Client: The target is glutamyl-tRNA amidotransferase from Actinomycetes.

Target sequence: MRTKLRRGLTDAIKGKDRVAVSAIRSALAAIDNSEAPSVEHQALPVAGVGSTEIDRLELTDADVQAIVEAEVRQRTEAADEYAQLGRDDQATRLRAEAEVLRRYLPDS

Starting minibinder sequence: MSEEDKKISDILFDLLNVVDDARTATQLAGVASAKSLRKAGSSQEAVRETKKFFDSIFDPLAKILSTLKKMRSAL

In silico complex, binder last:
């Protein structure tokens, strides 16, 4: 899933698809944050106390899928709220971002 | 379109992406904050004040996006 997202980001940048660029970068950032946070993300001069060489946990395909599903849910929930406020343009944009990310999810 | 116009257009596309990211993050944070306040039992007034704060960040971002779109389409 991660490799497909990176390839999709490259294609979206080439096609100047701002909706896809925004959605895919957000998903990749969320995945990176879930994978990275134990040591090197805190790699300030004093970081690393109590860490091991294998202290980051490798994400499973299911973990990555759950992160992407959360990104879809956040956008869908926000879109529903903006639609209730009469902000249809904002709701449409957030739903479009959610749809980009759904393409990377298996059937649900 | 000239080569200079193409370079400017690419720069504006990159700026649009950065500002779009900030706008989306503000929208998601506003909804999440309102949801958390409601879950904690906060008053409807507290929820409205929180949404008003996020609107004060969102509105300038939307204005910047509109301006960048106009600049890029003028190329």
């Amino acid at each position: 899933m991660r490799t497909k997202l990176r390839r999709g980001l490259t294609d979206a940048i080439k096609g100047k698809d701002r909706v896809a660029v925004s959605a895919i970068r957000s998903a990749l950032a969320a995945i990176d944050n879930s994978e990275a946070p134990s040591v090197e993300h805190q790699a300030l001069p004093v970081a690393g106390v109590g860490s091991t060489e294998i202290d980051r946990l490798e994400l499973t395909d299911a973990d990555v899928q759950a992160i992407v599903e959360a990104e879809v849910r956040q956008r869908t929930e926000a879109a529903d709220e903006y639609a209730q406020l009469g902000r249809d343009d904002q709701a449409t944009r957030l739903r479009a971002e959610a749809e980009v990310l759904r393409r990377y999810l298996p059937d649900s | 379109m000239s080569e200079e116009d193409k370079k400017i257009s690419d720069i504006l596309f990159d700026l649009l992406n950065v500002v779009d990211d900030a706008r989306t993050a503000t929208q998601l944070a506003g909804v999440a904050s309102a949801k958390s306040l409601r879950k904690a039992g906060s008053s409807q007034e507290a929820v409205r004040e929180t949404k008003k704060f996020f609107d004060s960040i969102f509105d300038p971002l939307a204005k910047i996006l509109s301006t960048l779109k106009k600049m890029r389409s003028a190329l």

Consultant: All structures and binding effects here are computed, and would need experiments to confirm them.

Client: Suppose someone makes the swap T24->K in the binder. Is that an upgrade for binding?

Consultant: No, a predicted downgrade. T24, on the binder's first helix, hydrogen bonds to the target's E97. Lysine could in principle pair with that acid, but the mutant has no reliable placement on the target. A long, charged chain may simply not fit where the compact threonine does. The starting sequence remains the working design.

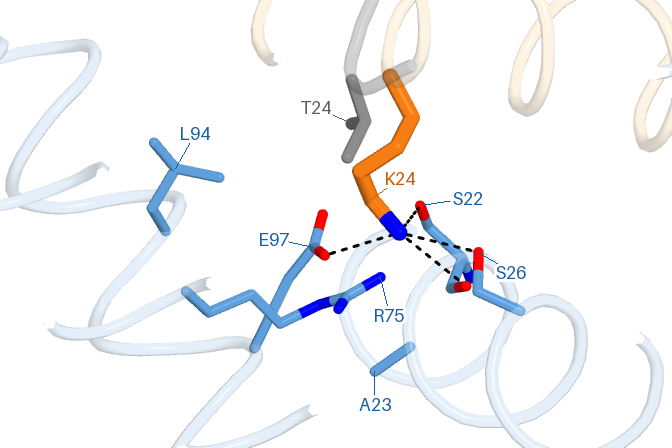
T24->K near target S22, R75, L94 and E97, with the old side chain gray, the new one orange and target residues blue. Here and below, any dashes link polar atoms that lie close in one sampled model; some don't hold up in repeat predictions, and the text doesn't count them.

Client: Predict the consequence of S9->R with D20->P for target engagement.

Consultant: Probably weaker engagement, so neither is kept. Binder S9 has no lasting partner, whereas D20 forms salt bridges with target R18 and R93. With both swaps, the bound arrangement becomes uncertain. Proline removes the charge and tends to disrupt a helix, making it the likelier culprit, though the arginine could contribute.

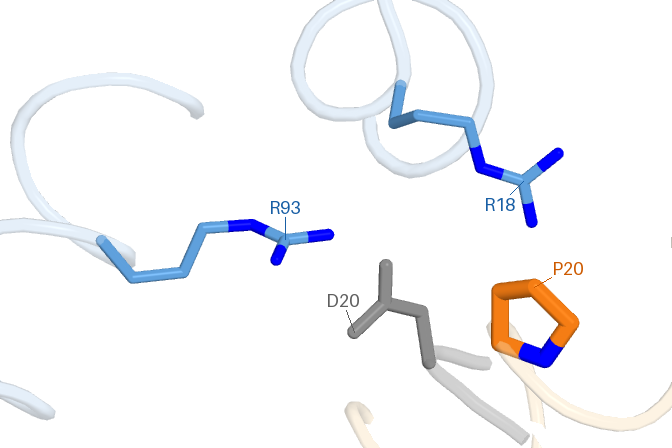
D20->P beside target R18 and R93.

Client: Is the D10->Q mutant worse at binding the target than the working design?

Consultant: No, it is predicted to be about equivalent. The first helix loses its salt bridge to target K16, and glutamine finds no replacement. Elsewhere, binder K69 and R72 no longer sit near positive target residues, and D20, T24 and Q27 add contacts. Either those shifts compensate or the bridge matters little. D10 stays.

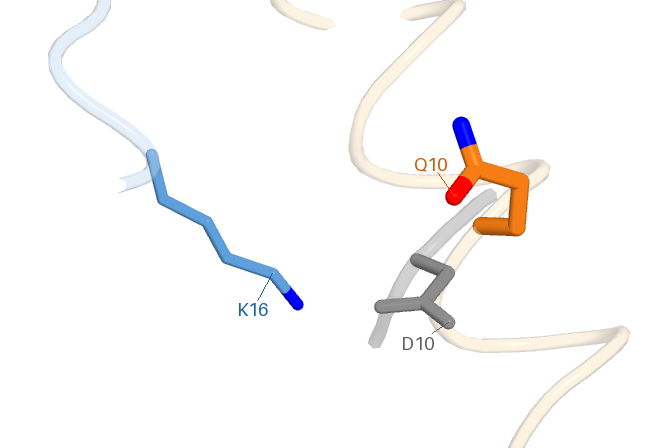
D10->Q beside target K16.

Client: What's the verdict on Q27->N?

Consultant: Unfavourable, with weaker binding expected. Q27, on the first helix, lies against target Y82 and hydrogen bonds to target Q90. Asparagine offers the same amide on a chain one carbon shorter, which may put it at the wrong distance or angle. That is only an inference, since the mutant yields no trustworthy complex. The swap is dropped.

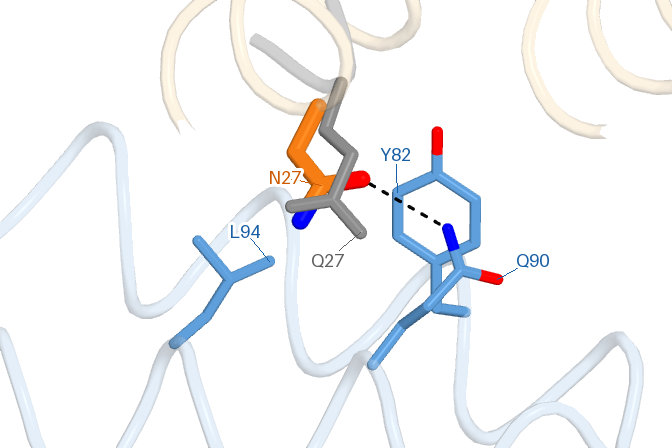
Q27->N among target Y82, Q90 and L94.

Client: Is the mutant with R23->M and F58->Y worth pursuing for binding?

Consultant: Yes, it is predicted to bind far better, and it becomes the working design. Binder R23 holds a positive charge near target R18 and R93, both also positive. Methionine makes no persistent contact here, but plausibly relieves that repulsion. On the second helix, Y58 rests against target Q90 as phenylalanine does. Binder D20 also settles against target R18, and binder Q27 against target L94. Charge relief is an attractive explanation, but the gain belongs to the pair.

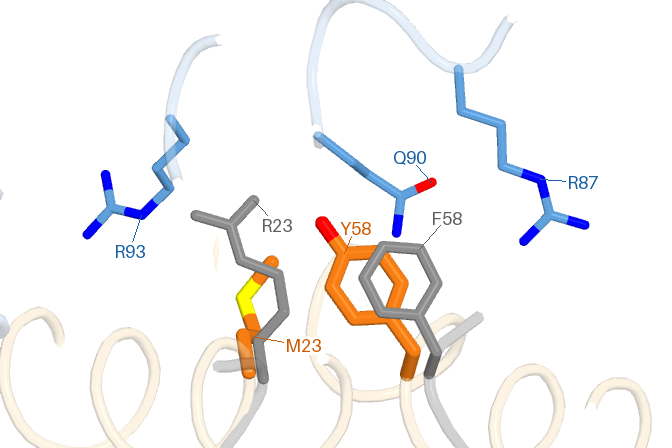
F58->Y and R23->M with target R87, Q90 and R93.

Client: Suppose someone swaps in T24->L and D55->W. Would that be an upgrade?

Consultant: No, a large predicted downgrade, and both are discarded. Leucine gives up the hydrogen bond to target E97 and only grazes its surroundings. On the second helix, tryptophan leans on target R87 where D55 makes a salt bridge. Binder N17, D21 and L28 also lose contacts, suggesting that the first helix sits less well, though either swap could be responsible.

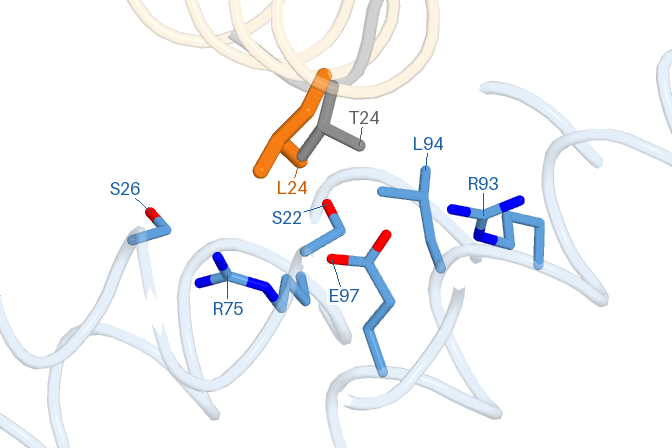
T24->L amid target S22, S26, R75, R93, L94 and E97.

Client: What does R72->Y do to target engagement?

Consultant: It probably strengthens it. R72, on the binder's second helix, sits near the similarly charged target K16. Tyrosine is neutral and only brushes that lysine, so the benefit seems to come from removing repulsion more than from adding contact. It comes despite binder D20 losing its snug fit against target R18. Y72 joins the working design.

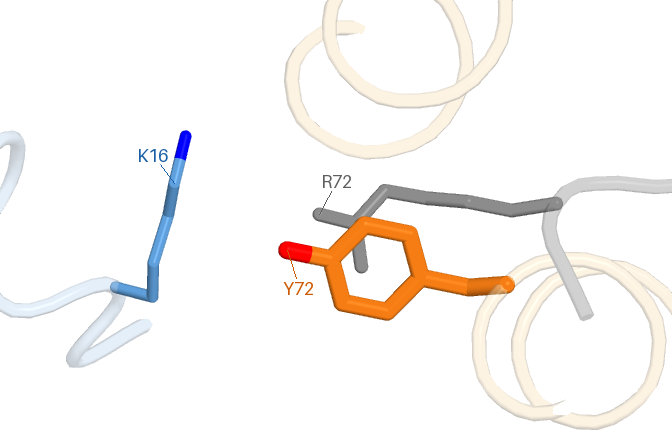
R72->Y beside target K16.

Client: Is the mutant with T24->I and D55->K worse at binding than the working design?

Consultant: No, it is computed to be roughly equivalent. Isoleucine trades threonine's hydrogen bonds to target R93 and E97 for close contact with target L94 and E97. Lysine loses D55's links to target R87 and Q90. Isoleucine branches near the backbone as threonine does, so shape may count for more than hydrogen bonding at 24, although the two swaps could also be cancelling out. Neither is adopted.

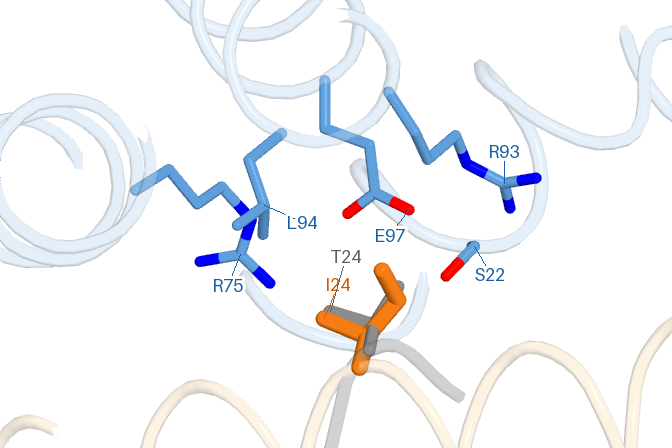
T24->I amid target S22, R75, R93, L94 and E97.

Client: What's the verdict on D21->N with M23->E?

Consultant: Unfavourable: modelled binding weakens, and the working design stands. N21 keeps the hydrogen bond to target S22 but loses the salt bridge to target R25. M23 lies against target R93 in the working design, and glutamate, despite its complementary charge, fails to hold on to that arginine. Either loss could matter. An opposite charge nearby does not guarantee a salt bridge.

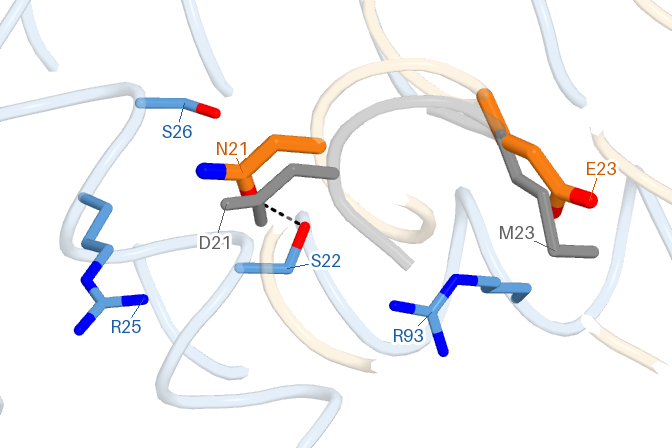
D21->N and M23->E with target S22, R25, S26 and R93.

Client: Is the D20->L mutant worth pursuing?

Consultant: No, it is expected to bind far worse. Binder D20 bridges target R18 and R93, with an additional backbone hydrogen bond to R93. Leucine still touches both arginines but makes none of those polar links. This single swap suggests that filling the space is not enough, and that the two positive groups need a negative partner. D20 is retained.

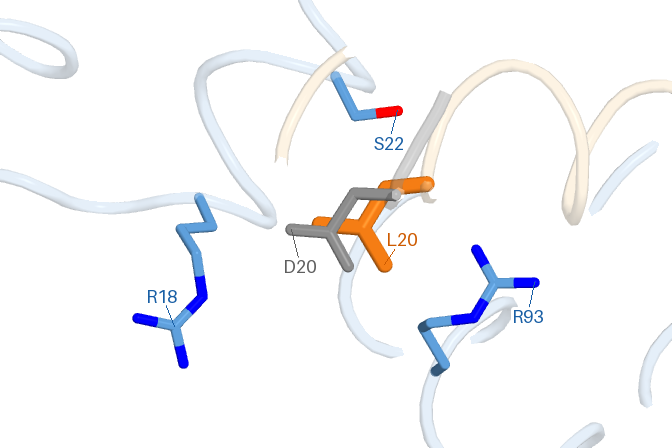
D20->L with target R18, S22 and R93.

Client: Would swapping in K51->F be an upgrade for binding?

Consultant: Yes, a predicted upgrade, and it is carried forward. K51, on the second helix, forms a salt bridge with target E81 and touches target L85. Phenylalanine surrenders the bridge but nestles against both Y82 and L85 of the target. Covering that hydrophobic patch appears to be worth more than the charge pair, perhaps because binder R38 already partners E81.

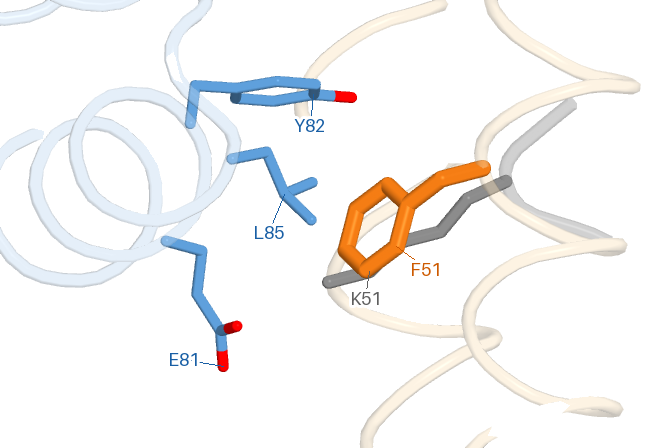
K51->F with target E81, Y82 and L85.

Client: Predict the consequence of D21->Q plus L28->S for engagement.

Consultant: Probably much weaker engagement. Glutamine lies along target R25 without aspartate's salt bridge or its hydrogen bond to target S22. Further along the first helix, the small serine loses leucine's contacts with target Q74 and R75. A new bridge from binder D59 to target R87 does not rescue the mutant. The blame cannot be divided, and both swaps are set aside.

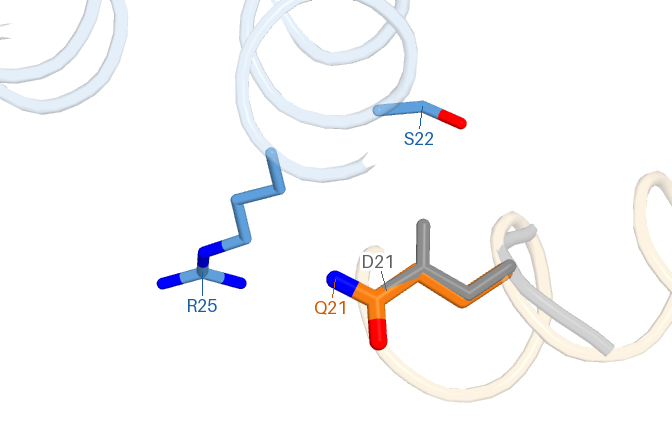
D21->Q beside target S22 and R25.

Client: Does the mutant with F13->G and D21->K bind worse than the working design?

Consultant: Yes, the prediction is worse, so neither is kept. Binder F13 covers target I13, K16 and R18, while glycine has no side chain to do so and may loosen the helix. K21 replaces the acid facing target R25 with a positive charge and hardly reaches target S22. Both are plausible costs, and a new hydrogen bond from binder Y72 to target K16 does not offset them.

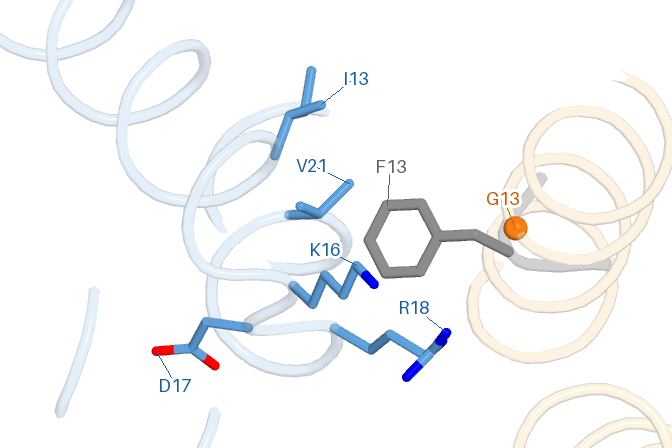
F13->G with target I13, K16, D17, R18 and V21.

Client: What's the verdict on L28->D with F51->K?

Consultant: Strongly unfavourable, with much weaker binding predicted and no dependable bound structure. The swaps remove hydrophobic side chains from target Q74 and R75, and from target Y82 and L85. An earlier working design has K51 and still docks, differing from this mutant only at 28, which points to aspartate as the reason docking fails. L28 and F51 stay.

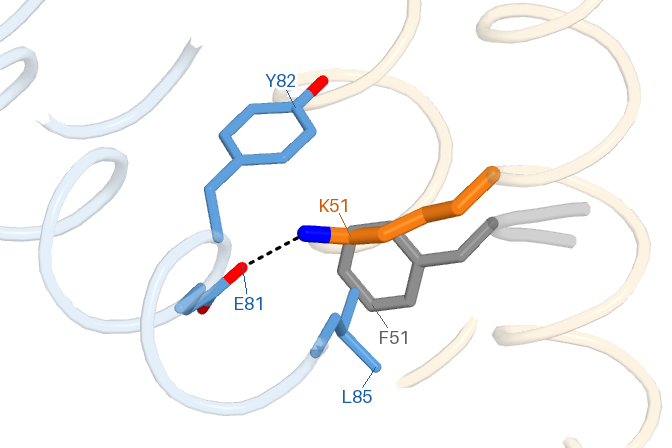
F51->K with target E81, Y82 and L85.

Client: Is Y72->W worth pursuing?

Consultant: Not for binding, which is essentially unchanged in the prediction. Tryptophan makes fuller contact with target K16 than tyrosine does, with no evident benefit. That fits the idea that what counts at binder position 72 is being rid of the positive charge. The working design keeps tyrosine.

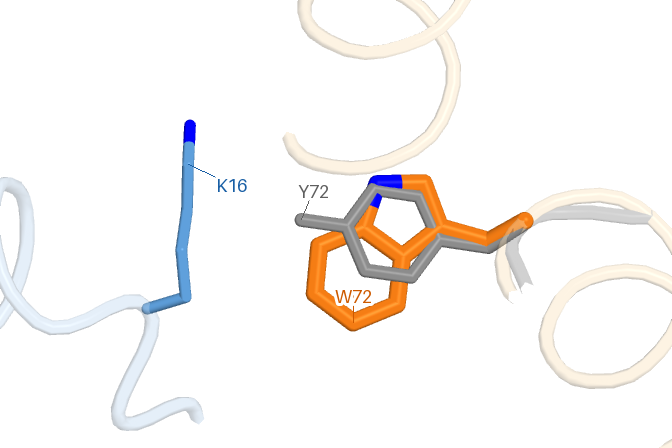
Y72->W beside target K16.

Client: Suppose someone swaps in D21->L and Q27->S. Is that an upgrade?

Consultant: Yes, a computed upgrade, and both enter the working design. Leucine rests against target S22 and R25 in place of aspartate's polar bonds. Serine keeps glutamine's contacts with target Y82 and L94 and a hydrogen bond to Q90, while dropping others, including the bond to R93. Binder L28 now reaches target L94, and binder D59 bridges to target R87, though near the target's acidic D89. A smaller residue at 27 may let the helices seat differently, but neither swap is seen alone.

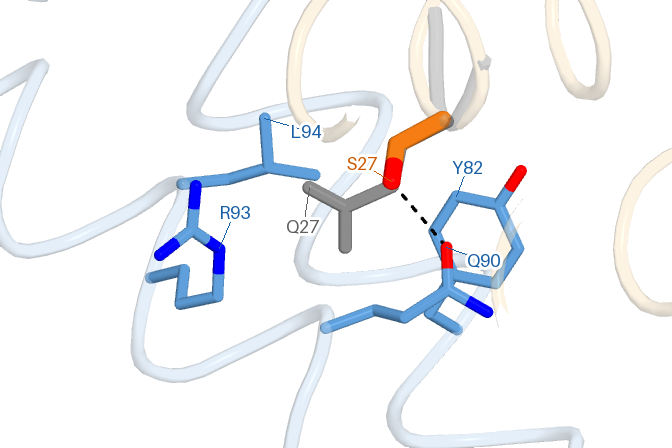
Q27->S among target Y82, Q90, R93 and L94.

Client: What consequence do you predict for L21->H?

Consultant: Probably no change in engagement. Histidine only skims target S22 and S26, losing leucine's fit against S22 and R25. That fit therefore seems to contribute little. L21 remains.

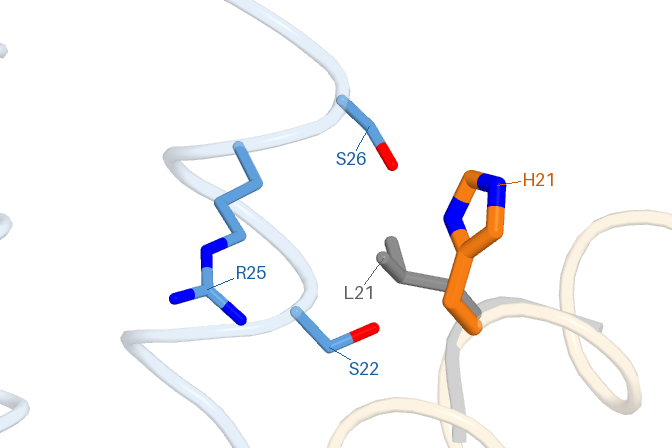
L21->H with target S22, R25 and S26.

Client: Is the mutant with S27->T and F51->L worse at binding than the working design?

Consultant: Yes, it is predicted to be far worse, and is not taken up. Threonine keeps the hydrogen bond to target Q90 but loses the backbone hydrogen bond with target Y82. Leucine makes only glancing contact with target Y82 and L85, which phenylalanine covers. Binder D55 also loses its bond to target Q90. Both swaps disturb contacts with Y82, so the extra methyl, the missing ring or both may be at fault.

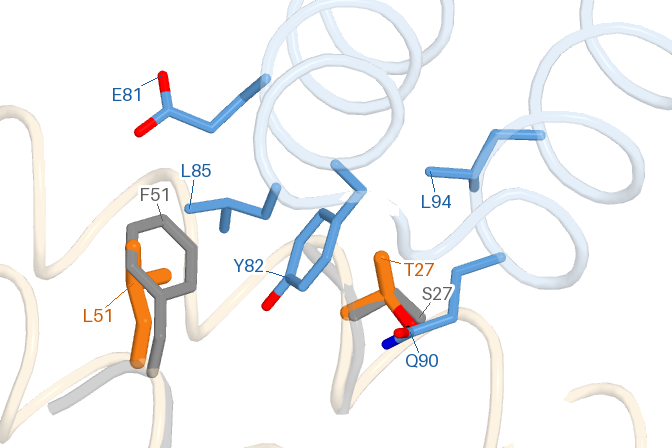
S27->T and F51->L with target E81, Y82, L85, Q90 and L94.

Client: What's the verdict on L21->G?

Consultant: Neutral, with modelled binding about the same, so leucine stays. Glycine loses the contact with target R25 and scarcely meets target S22. Since the whole side chain is dispensable, the earlier gain from D21->L with Q27->S more likely reflects the serine, or the removal of aspartate, than anything leucine adds.

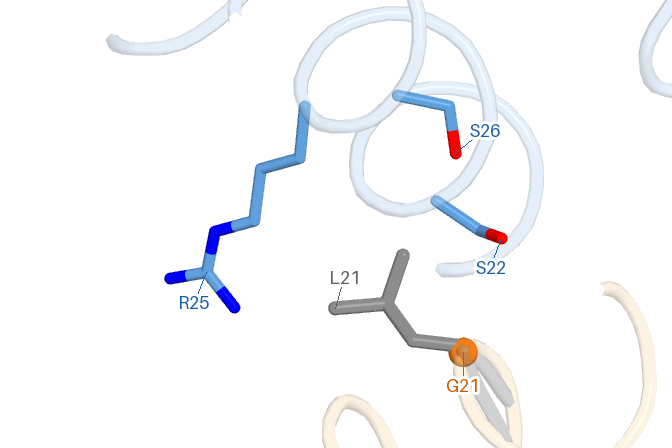
L21->G with target S22, R25 and S26.

Client: Which design comes out best overall?

Consultant: The one carrying D21->L, R23->M, Q27->S, K51->F, F58->Y and R72->Y. It is predicted to bind far better than the start, with a confidently modelled interface.

Its sequence is: MSEEDKKISDILFDLLNVVDLAMTATSLAGVASAKSLRKAGSSQEAVRETFKFFDSIYDPLAKILSTLKKMYSAL

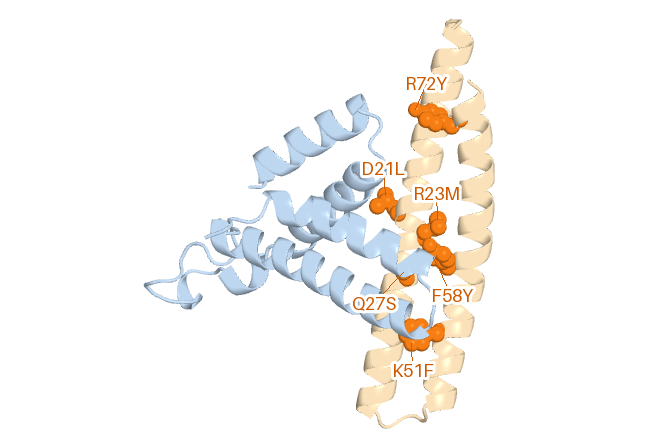
The final complex, with the target pale blue, the binder pale orange and side chains that differ from the start as orange spheres.

Client: So what does this target want from a binder?

Consultant: The predictions most clearly favour an acid at binder position 20, between target R18 and R93, and an aromatic ring at 51, over target Y82 and L85. They also favour a hydrophobic residue at 28 and a neutral one at 72, where tyrosine and tryptophan serve about equally.

With less certainty, because much of the evidence comes from paired swaps, they favour phenylalanine at binder position 13, methionine at 23 together with tyrosine at 58, threonine or isoleucine at 24, and serine at 27. Position 10 tolerates glutamine, and 21 accepts leucine, histidine or glycine alongside S27.

They argue against positive charges facing the target's K16, R18 and R93, against lysine at binder position 24 or aspartate at 28, and probably against proline within the first helix. Even conservative swaps deserve caution around target Y82, where small changes in shape go with weaker predicted binding.